# Reshaping a minibinder for an archaeal Nudix hydrolase domain-containing protein

The target is a Nudix hydrolase domain-containing protein from Archaea.

Target sequence: MKTYATVVGVVKYKDRILLLKRHSKRSCSPNKWQPVSGYFKEKEAAEDAVLREVKEETGLDGKIIKAGKVFENKDKWGRWITKLFLIKVKSNKLKLDPHEHSEHRWIKPAEYSKFECIGDIKKDLKVLGLI

Starting binder sequence: MESEAILPFFREFARELVKERGGDENNFKLEVEEDEKENSYIVTITFRDKNGEERVRRKFPKGPPRRR

In silico complex, binder last:
């Protein structure tokens, strides 16, 4: 089983958080919703990785305001070791990469159950104090 | 240093793993090596629990592998 180091950034604008819908041609979990996520690059701390991923995926400049503990999830693709962050942005005008994500939504945190997400979005939001 | 930037993440991973397995989260050995041929980090965690000394080894690809 392969093990991956990842970061997840729940991007918040005012009282809403950002969910991105994975493109239908993605190899893992196509068409499912997720917060911003990504892998470490060389020479990168978790904080730098998540802010870079937010910029790359959304075009927005974020500020980390809270972090969760590192946690593990397993699925049929691997073992995922994740550092979770809550990231505040000053604008909701994002620029998606349409090859990666096909849609986006700014939702109130309590609306999470209306979206079929990868991982455990309810736990993420609870850890970050959003629900 | 560049390799040092990710060390806090690996240390936190180690602490949580040791705690979940019944060890002392403040008393473990963490070794991080780089495997240049496979472009990976090799993380080895050594700690004691009720079963004696345990050693856990995990390989983490560097850079962006295929997204899940």
């Amino acid at each position: 089983m392969k093990t991956y180091a990842t970061v997840v950034g729940v991007v918040k604008y005012k009282d809403r958080i950002l969910l991105l819908k994975r493109h239908s041609k993605r190899s893992c979990s196509p068409n499912k919703w997720q917060p911003v996520s990504g892998y470490f690059k060389e020479k990168e701390a978790a904080e730098d990785a998540v802010l870079r991923e937010v910029k790359e995926e959304t075009g927005l400049d974020g500020k980390i305001i809270k972090a969760g503990k590192v946690f593990e999830n397993k699925d049929k693709w691997g073992r995922w070791i994740t550092k979770l962050f809550l990231i505040k942005v000053k604008s909701n005008k994002l620029k998606l990469d349409p090859h990666e994500h096909s849609e986006h939504r700014w939702i109130k945190p309590a609306e999470y159950s209306k979206f079929e997400c990868i991982g455990d979005i309810k736990k993420d939001l609870k850890v970050l104090g959003l629900i | 240093m560049e390799s040092e930037a990710i060390l806090p993440f690996f240390r936190e991973f180690a602490r949580e793993l040791v705690k979940e397995r019944g060890g002392d989260e403040n008393n473990f050995k963490l070794e991080v090596e780089e495997d240049e041929k496979e472009n990976s980090y090799i993380v080895t965690i050594t700690f004691r629990d009720k079963n004696g000394e345990e050693r856990v080894r995990r390989k983490f690809p560097k850079g962006p592998p295929r997204r899940r």

Every structure and every binding outcome described here is the output of a structure prediction model, not a laboratory measurement.

## Lys62 to Phe

What happens when Lys62, in a loop near the binder's C-terminal end, gives up its charge for an aromatic ring?

Prediction: the effect is negative, so the parent sequence keeps Lys62. Lysine forms a salt bridge with the target's Glu42 and rests against it. Phenylalanine still touches Glu42 but cannot pair with its charge, which probably explains the loss.

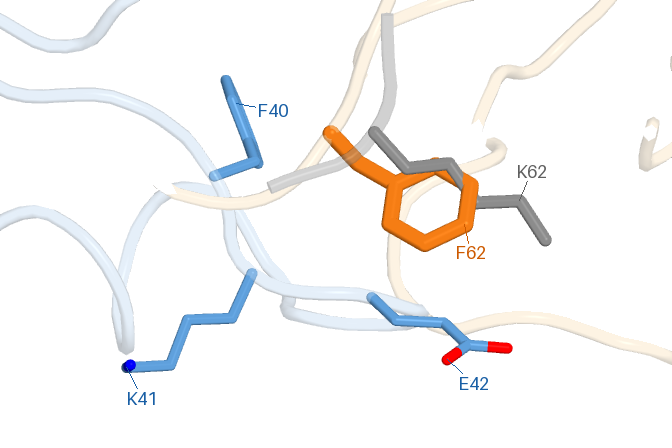
Close-up of Lys62 to Phe beside the target's Phe40, Lys41 and Glu42, with the old side chain gray, the new one orange and the target's residues blue. Each close-up shows one of several predicted models, with close polar atoms joined by dashes; only those that persist from model to model count as bonds in the text.

## Arg67 to Ser

Further along the same loop, does a small polar serine serve as well as the long, charged Arg67?

Prediction: there is essentially no change, and the parent sequence stays as it is. Arginine makes only slight contact with several target residues, among them Cys28, Tyr39 and Glu100, and serine has no lasting contact at all. Little was there to lose, it seems.

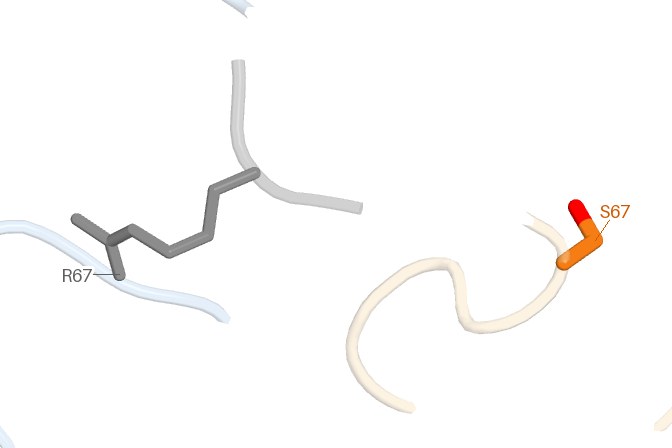
Close-up of Arg67 to Ser, with the old binder laid onto the new pose and no target residue close enough to be drawn.

## Phe9 to Trp with Glu12 to Gly

Helix 1 now takes two replacements: a larger aromatic at position 9 and a bare glycine at position 12. Does the helix tolerate them?

Prediction: the pair is computed to be strongly unfavorable and is dropped. In the parent sequence, Phe9 lies against the target's Ala5, Phe40, Val70, Ile81 and Lys83, while Glu12 forms a salt bridge with Lys83 and a side-chain hydrogen bond to the backbone of Val70. The mutant yields no trustworthy arrangement to compare. Extra bulk and a missing charge may both hurt, but this test cannot separate them.

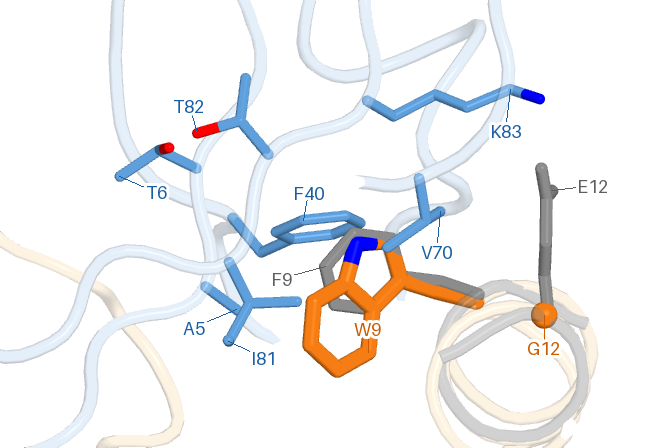
Close-up of Phe9 to Trp and Glu12 to Gly, with the variant laid onto the earlier design's pose, near the target's Ala5, Phe40, Val70, Ile81 and Lys83.

## Phe9 to Met with Arg67 to Phe

What if position 9 becomes a flexible, non-aromatic methionine while loop position 67 gains an aromatic ring?

Prediction: affinity is much lower, and neither replacement is kept. The model again settles on no reliable pose, so the new contacts cannot be read. Methionine lacks the ring that Phe9 places among the target's hydrophobic residues, a possible cause, though two positions change at once.

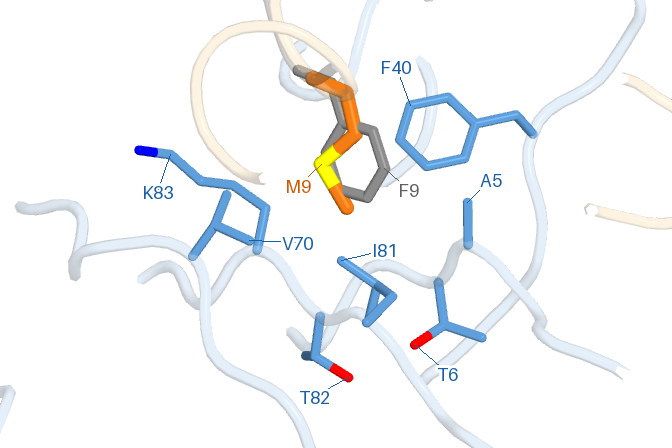
Close-up of Phe9 to Met near the target's Ala5, Phe40, Val70, Ile81 and Lys83.

## Glu16 to Thr with Asn39 to Ala

Can helix 1 swap charged Glu16 for threonine while Asn39, on strand 2, shrinks to alanine?

Prediction: the modelled interface neither improves nor deteriorates noticeably, and the parent sequence stands. Glu16 only grazes the target's Lys69 and Val70, whereas Thr16 gains a side-chain hydrogen bond to the backbone of Val70. Asn39 gives up a faint contact with Glu42. These small changes may simply offset one another.

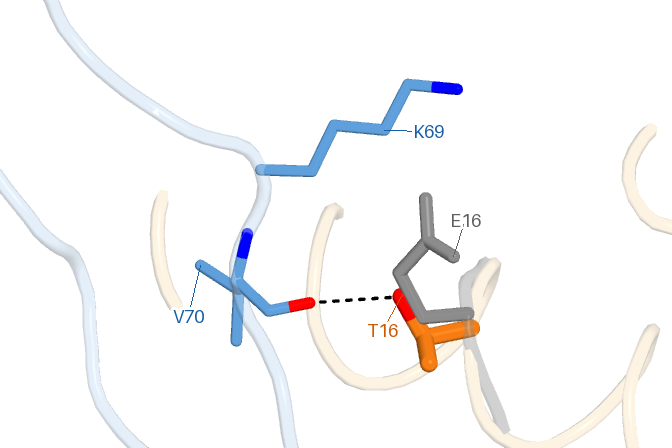
Close-up of Glu16 to Thr beside the target's Lys69 and Val70.

## Glu2 to Gln with Phe9 to Met

Methionine returns to position 9, this time with a neutral glutamine replacing Glu2 near the start of helix 1. How does this mutant fare?

Prediction: the effect is strongly negative, and both replacements are rejected. Glu2 makes only passing contact with the target's Lys43, while Phe9 has broad hydrophobic contact. Losing the ring at position 9 is the likelier problem, but with no dependable pose this remains an inference.

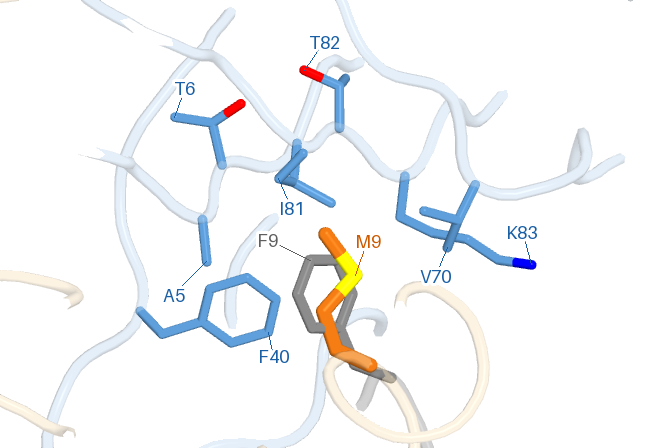
Close-up of Phe9 to Met near the target's Ala5, Phe40, Val70, Ile81 and Lys83.

## Arg67 to Phe

What does phenylalanine do at position 67 when nothing else changes?

Prediction: the modelled interface improves, and Phe67 joins the parent sequence. In place of arginine's loose contacts, the ring settles against the target's Tyr4, Cys28, Trp77 and Trp80, and the residue's backbone hydrogen-bonds to Ser27. A hydrophobic aromatic plausibly suits this aromatic-rich patch. The result also clarifies an earlier one: the mutant pairing Phe67 with Met9 differs from this one only at position 9, so its failure traces to methionine there.

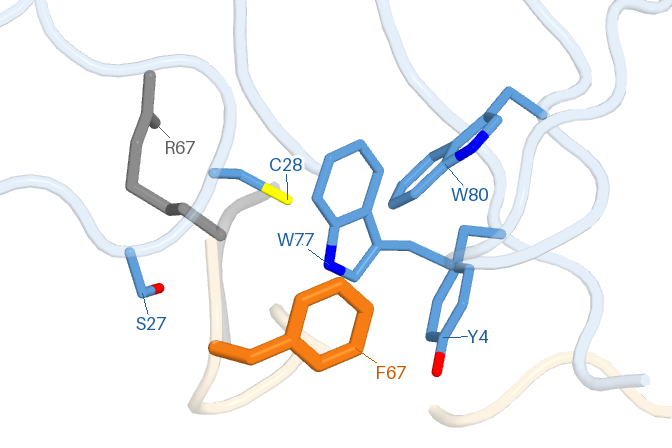
Close-up of Arg67 to Phe, with the old binder laid onto the new pose, beside the target's Tyr4, Ser27, Cys28, Trp77 and Trp80.

## Phe67 to Ile

Does position 67 need a ring, or will a branched aliphatic side chain do?

Prediction: affinity is about equal, so the parent sequence retains Phe67. Isoleucine keeps contact with the target's Tyr4 and Cys28 but loses both tryptophans, and its backbone hydrogen bond moves from Ser27 to Tyr39. Hydrophobic character may matter more here than aromaticity.

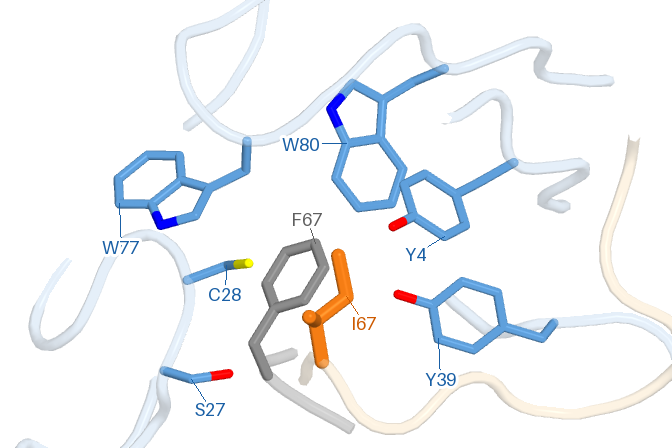
Close-up of Phe67 to Ile beside the target's Tyr4, Ser27, Cys28, Tyr39, Trp77 and Trp80.

## Ala5 to Tyr with Arg66 to His

Near the start of helix 1, tiny Ala5 becomes a large tyrosine, and loop residue Arg66 becomes histidine. Is the combination worth keeping?

Prediction: the two together are computed to be favorable, and both enter the parent sequence. Tyr5 rests on the target's Lys43 and Glu44, giving up alanine's contact with Ala45. Position 66 has no contact with the target before or after. Tyrosine's larger surface is a reasonable explanation, but neither replacement is tested alone.

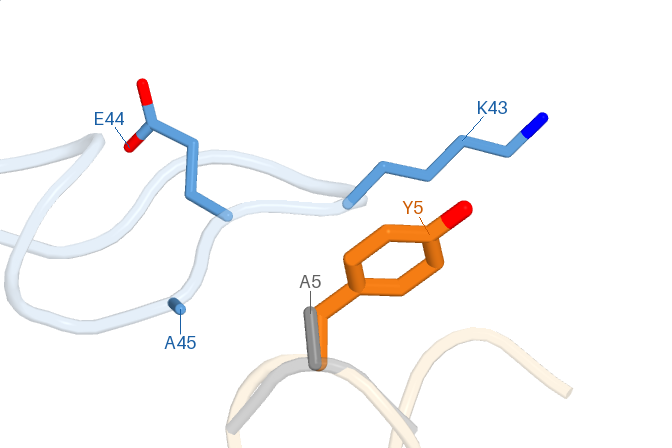
Close-up of Ala5 to Tyr beside the target's Lys43, Glu44 and Ala45.

## Phe67 to Pro

Position 67 comes up again: can a compact, rigid proline stand in for phenylalanine?

Prediction: the modelled interface deteriorates, and Phe67 remains. Proline merely brushes the target's Arg22, Ser27, Cys28 and Tyr39, losing the contacts with Tyr4, Trp77 and Trp80 as well as the backbone hydrogen bond to Ser27. Its smaller side chain probably offers too little hydrophobic surface.

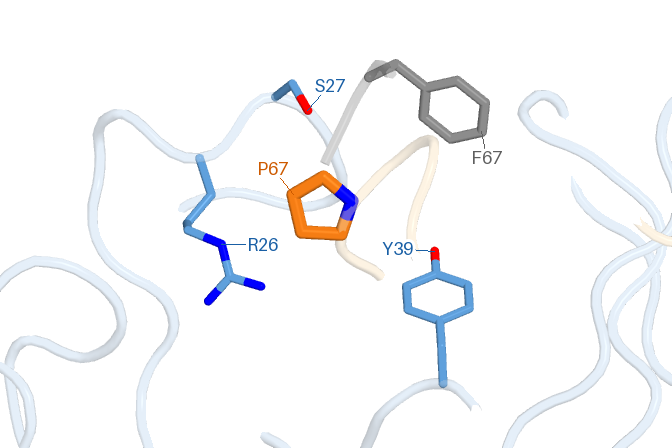
Close-up of Phe67 to Pro, with the old binder laid onto the new pose, beside the target's Arg26, Ser27 and Tyr39.

## Phe13 to Tyr

On helix 1, what does adding a single hydroxyl to Phe13 do?

Prediction: affinity is higher, and Tyr13 is carried forward. Phenylalanine touches the target's Ile81; tyrosine touches both Ile81 and Val70. Elsewhere, the backbone of Lys59 gains a hydrogen bond with the backbone of Thr3. Tyrosine keeps the ring while adding a little size and polarity, which may suit the edge of this hydrophobic patch.

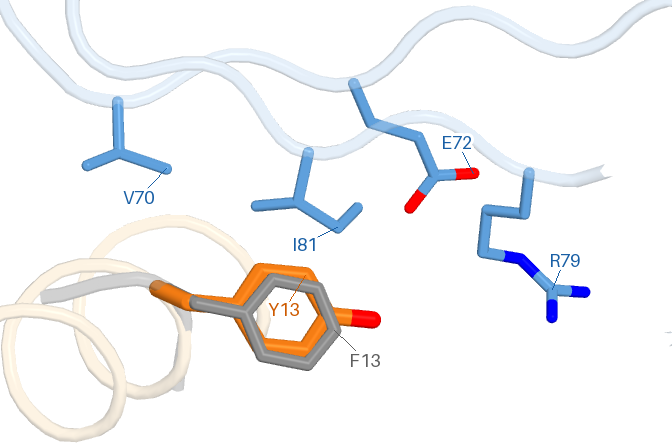
Close-up of Phe13 to Tyr beside the target's Val70, Glu72, Arg79 and Ile81.

## Glu2 to Gln with Phe60 to Tyr

Does the same added hydroxyl work on strand 3, at Phe60, when Glu2 also becomes glutamine?

Prediction: the pair is computed to be strongly unfavorable, and neither replacement is kept. Phe60 covers the target's Thr3, Tyr4, Ala5 and Ile81, but Tyr60 holds only Thr3. A new salt bridge between the binder's Arg58 and the target's Glu72 does not rescue the mutant. A polar hydroxyl may be unwelcome in this hydrophobic spot, though glutamine's share is unresolved.

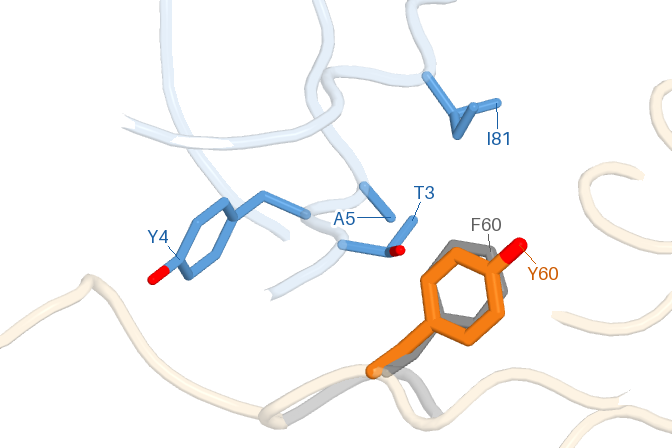
Close-up of Phe60 to Tyr beside the target's Thr3, Tyr4, Ala5 and Ile81.

## Glu2 to Gly with Arg68 to His

What if both ends of the binder are trimmed, with glycine at position 2 and histidine at the final residue?

Prediction: the effect is close to neutral, and the parent sequence is unchanged. Glu2 sits against the target's Glu42, where like charges repel. Arg68 forms a salt bridge with Glu100 and backbone hydrogen bonds with Ser27, but also lies near like-charged Arg26. His68 keeps none of these contacts. Losing favorable and unfavorable charges together may balance out.

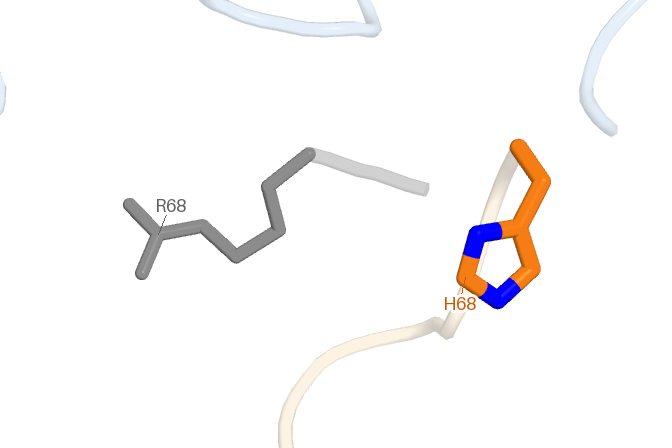
Close-up of Arg68 to His, with the old binder laid onto the new pose and no target residue close enough to be drawn.

## Phe9 to Ile with Phe60 to Tyr

Can isoleucine hold position 9 while tyrosine takes position 60?

Prediction: affinity is far lower, and both phenylalanines stay. Ile9 keeps the target's Ala5 and Phe40 but loses Val70, Ile81 and Lys83. Tyr60 loses Ile81. Isoleucine's smaller, non-aromatic side chain plausibly leaves the patch underfilled, though the damage cannot be divided between the two replacements.

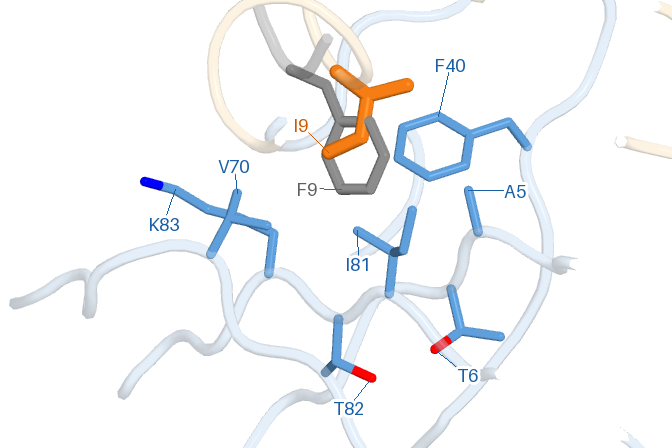
Close-up of Phe9 to Ile near the target's Ala5, Phe40, Val70, Ile81 and Lys83.

## Asn39 to Arg with Arg68 to His

Does a new positive charge on strand 2 help when histidine replaces Arg68?

Prediction: there is no meaningful difference, and neither replacement is adopted. Arg39 gains a salt bridge with the target's Glu42, while His68 again gives up the contacts with Ser27 and Glu100. One charge pair appears to replace another.

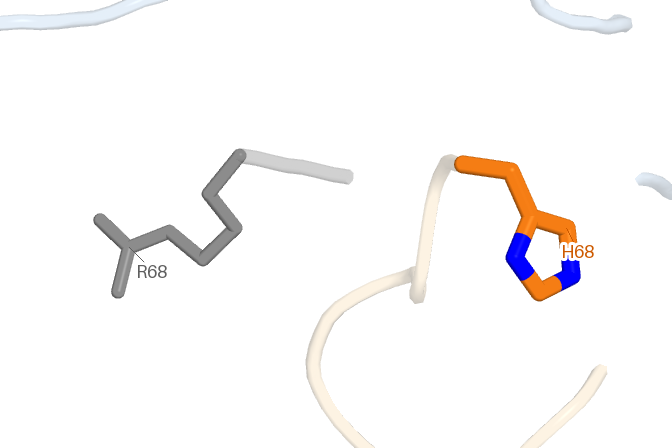
Close-up of Arg68 to His, with the old binder laid onto the new pose and no target residue close enough to be drawn.

## Arg68 to His

And if histidine at position 68 is the only replacement?

Prediction: the outcome is again level, and Arg68 stays. Its salt bridge with the target's Glu100 and its hydrogen bonds with Ser27 disappear, as does the nearby like charge of Arg26. That mixture of attraction and repulsion may explain why the loss costs so little.

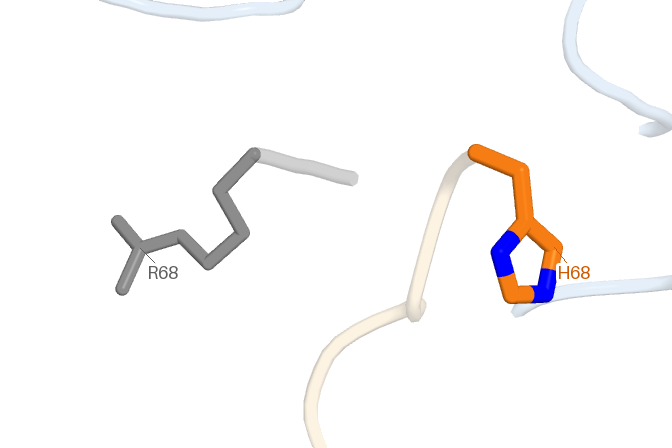
Close-up of Arg68 to His, with the old binder laid onto the new pose and no target residue close enough to be drawn.

## Glu2 to Gly

Finally, what does removing the side chain of Glu2 do by itself?

Prediction: the modelled interface holds steady, and Glu2 stays. Glycine makes no lasting contact, but it also removes the repulsion with the target's Glu42, which now pairs with the binder's Lys62. The lost backbone hydrogen bond between Lys59 and Thr3 may offset that gain.

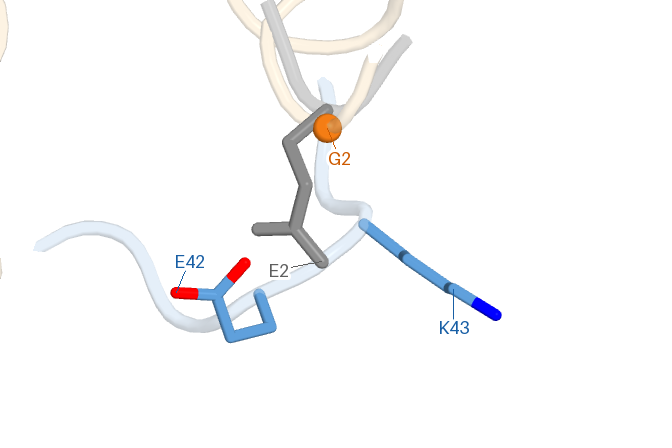
Close-up of Glu2 to Gly beside the target's Glu42 and Lys43.

## The final design

The best design carries Ala5 to Tyr, Phe13 to Tyr, Arg66 to His and Arg67 to Phe. Its predicted affinity is far higher than that of the starting binder.

Final binder sequence: MESEYILPFFREYARELVKERGGDENNFKLEVEEDEKENSYIVTITFRDKNGEERVRRKFPKGPPHFR

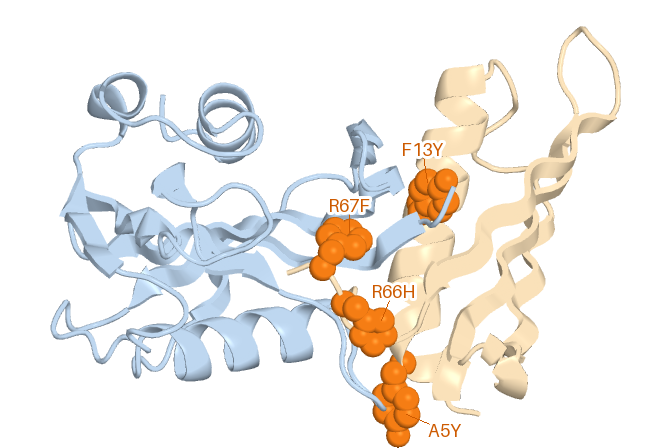
The whole final complex, with the target pale blue, the binder pale orange and the side chains that differ from the start shown as orange spheres.

## What this target wants from a binder

The predictions favor a hydrophobic core built from helix 1 and strand 3. Phe9 is its clearest anchor, set among the target's Ala5, Phe40, Val70, Ile81 and Lys83. Methionine there is predicted to be very damaging; tryptophan and isoleucine also appear in failed mutants, but only alongside other replacements. Phe60 looks similarly valuable against Thr3, Tyr4, Ala5 and Ile81. Tyrosine is best avoided there, with the caution that it is never tested alone.

Tyrosine is favored at position 13, near Val70 and Ile81. At position 67, a sizeable hydrophobic side chain suits the surface around Tyr4 and Cys28: phenylalanine and isoleucine score alike, while proline is worse. Tyr5 is promising beside Lys43 and Glu44, although its benefit is not separated from that of His66.

Charge matters where it finds a partner. Lysine is preferred to phenylalanine at position 62, close to the target's Glu42. Glu12 pairs with Lys83 and is sensibly kept, but its own importance is untested. Positions 2 and 68 tolerate the loss of their charged side chains, and the changes tried at 16 and 39 bring no clear gain. For further design, the predictions favor protecting the hydrophobic core first and treating these outer positions as places with room to vary.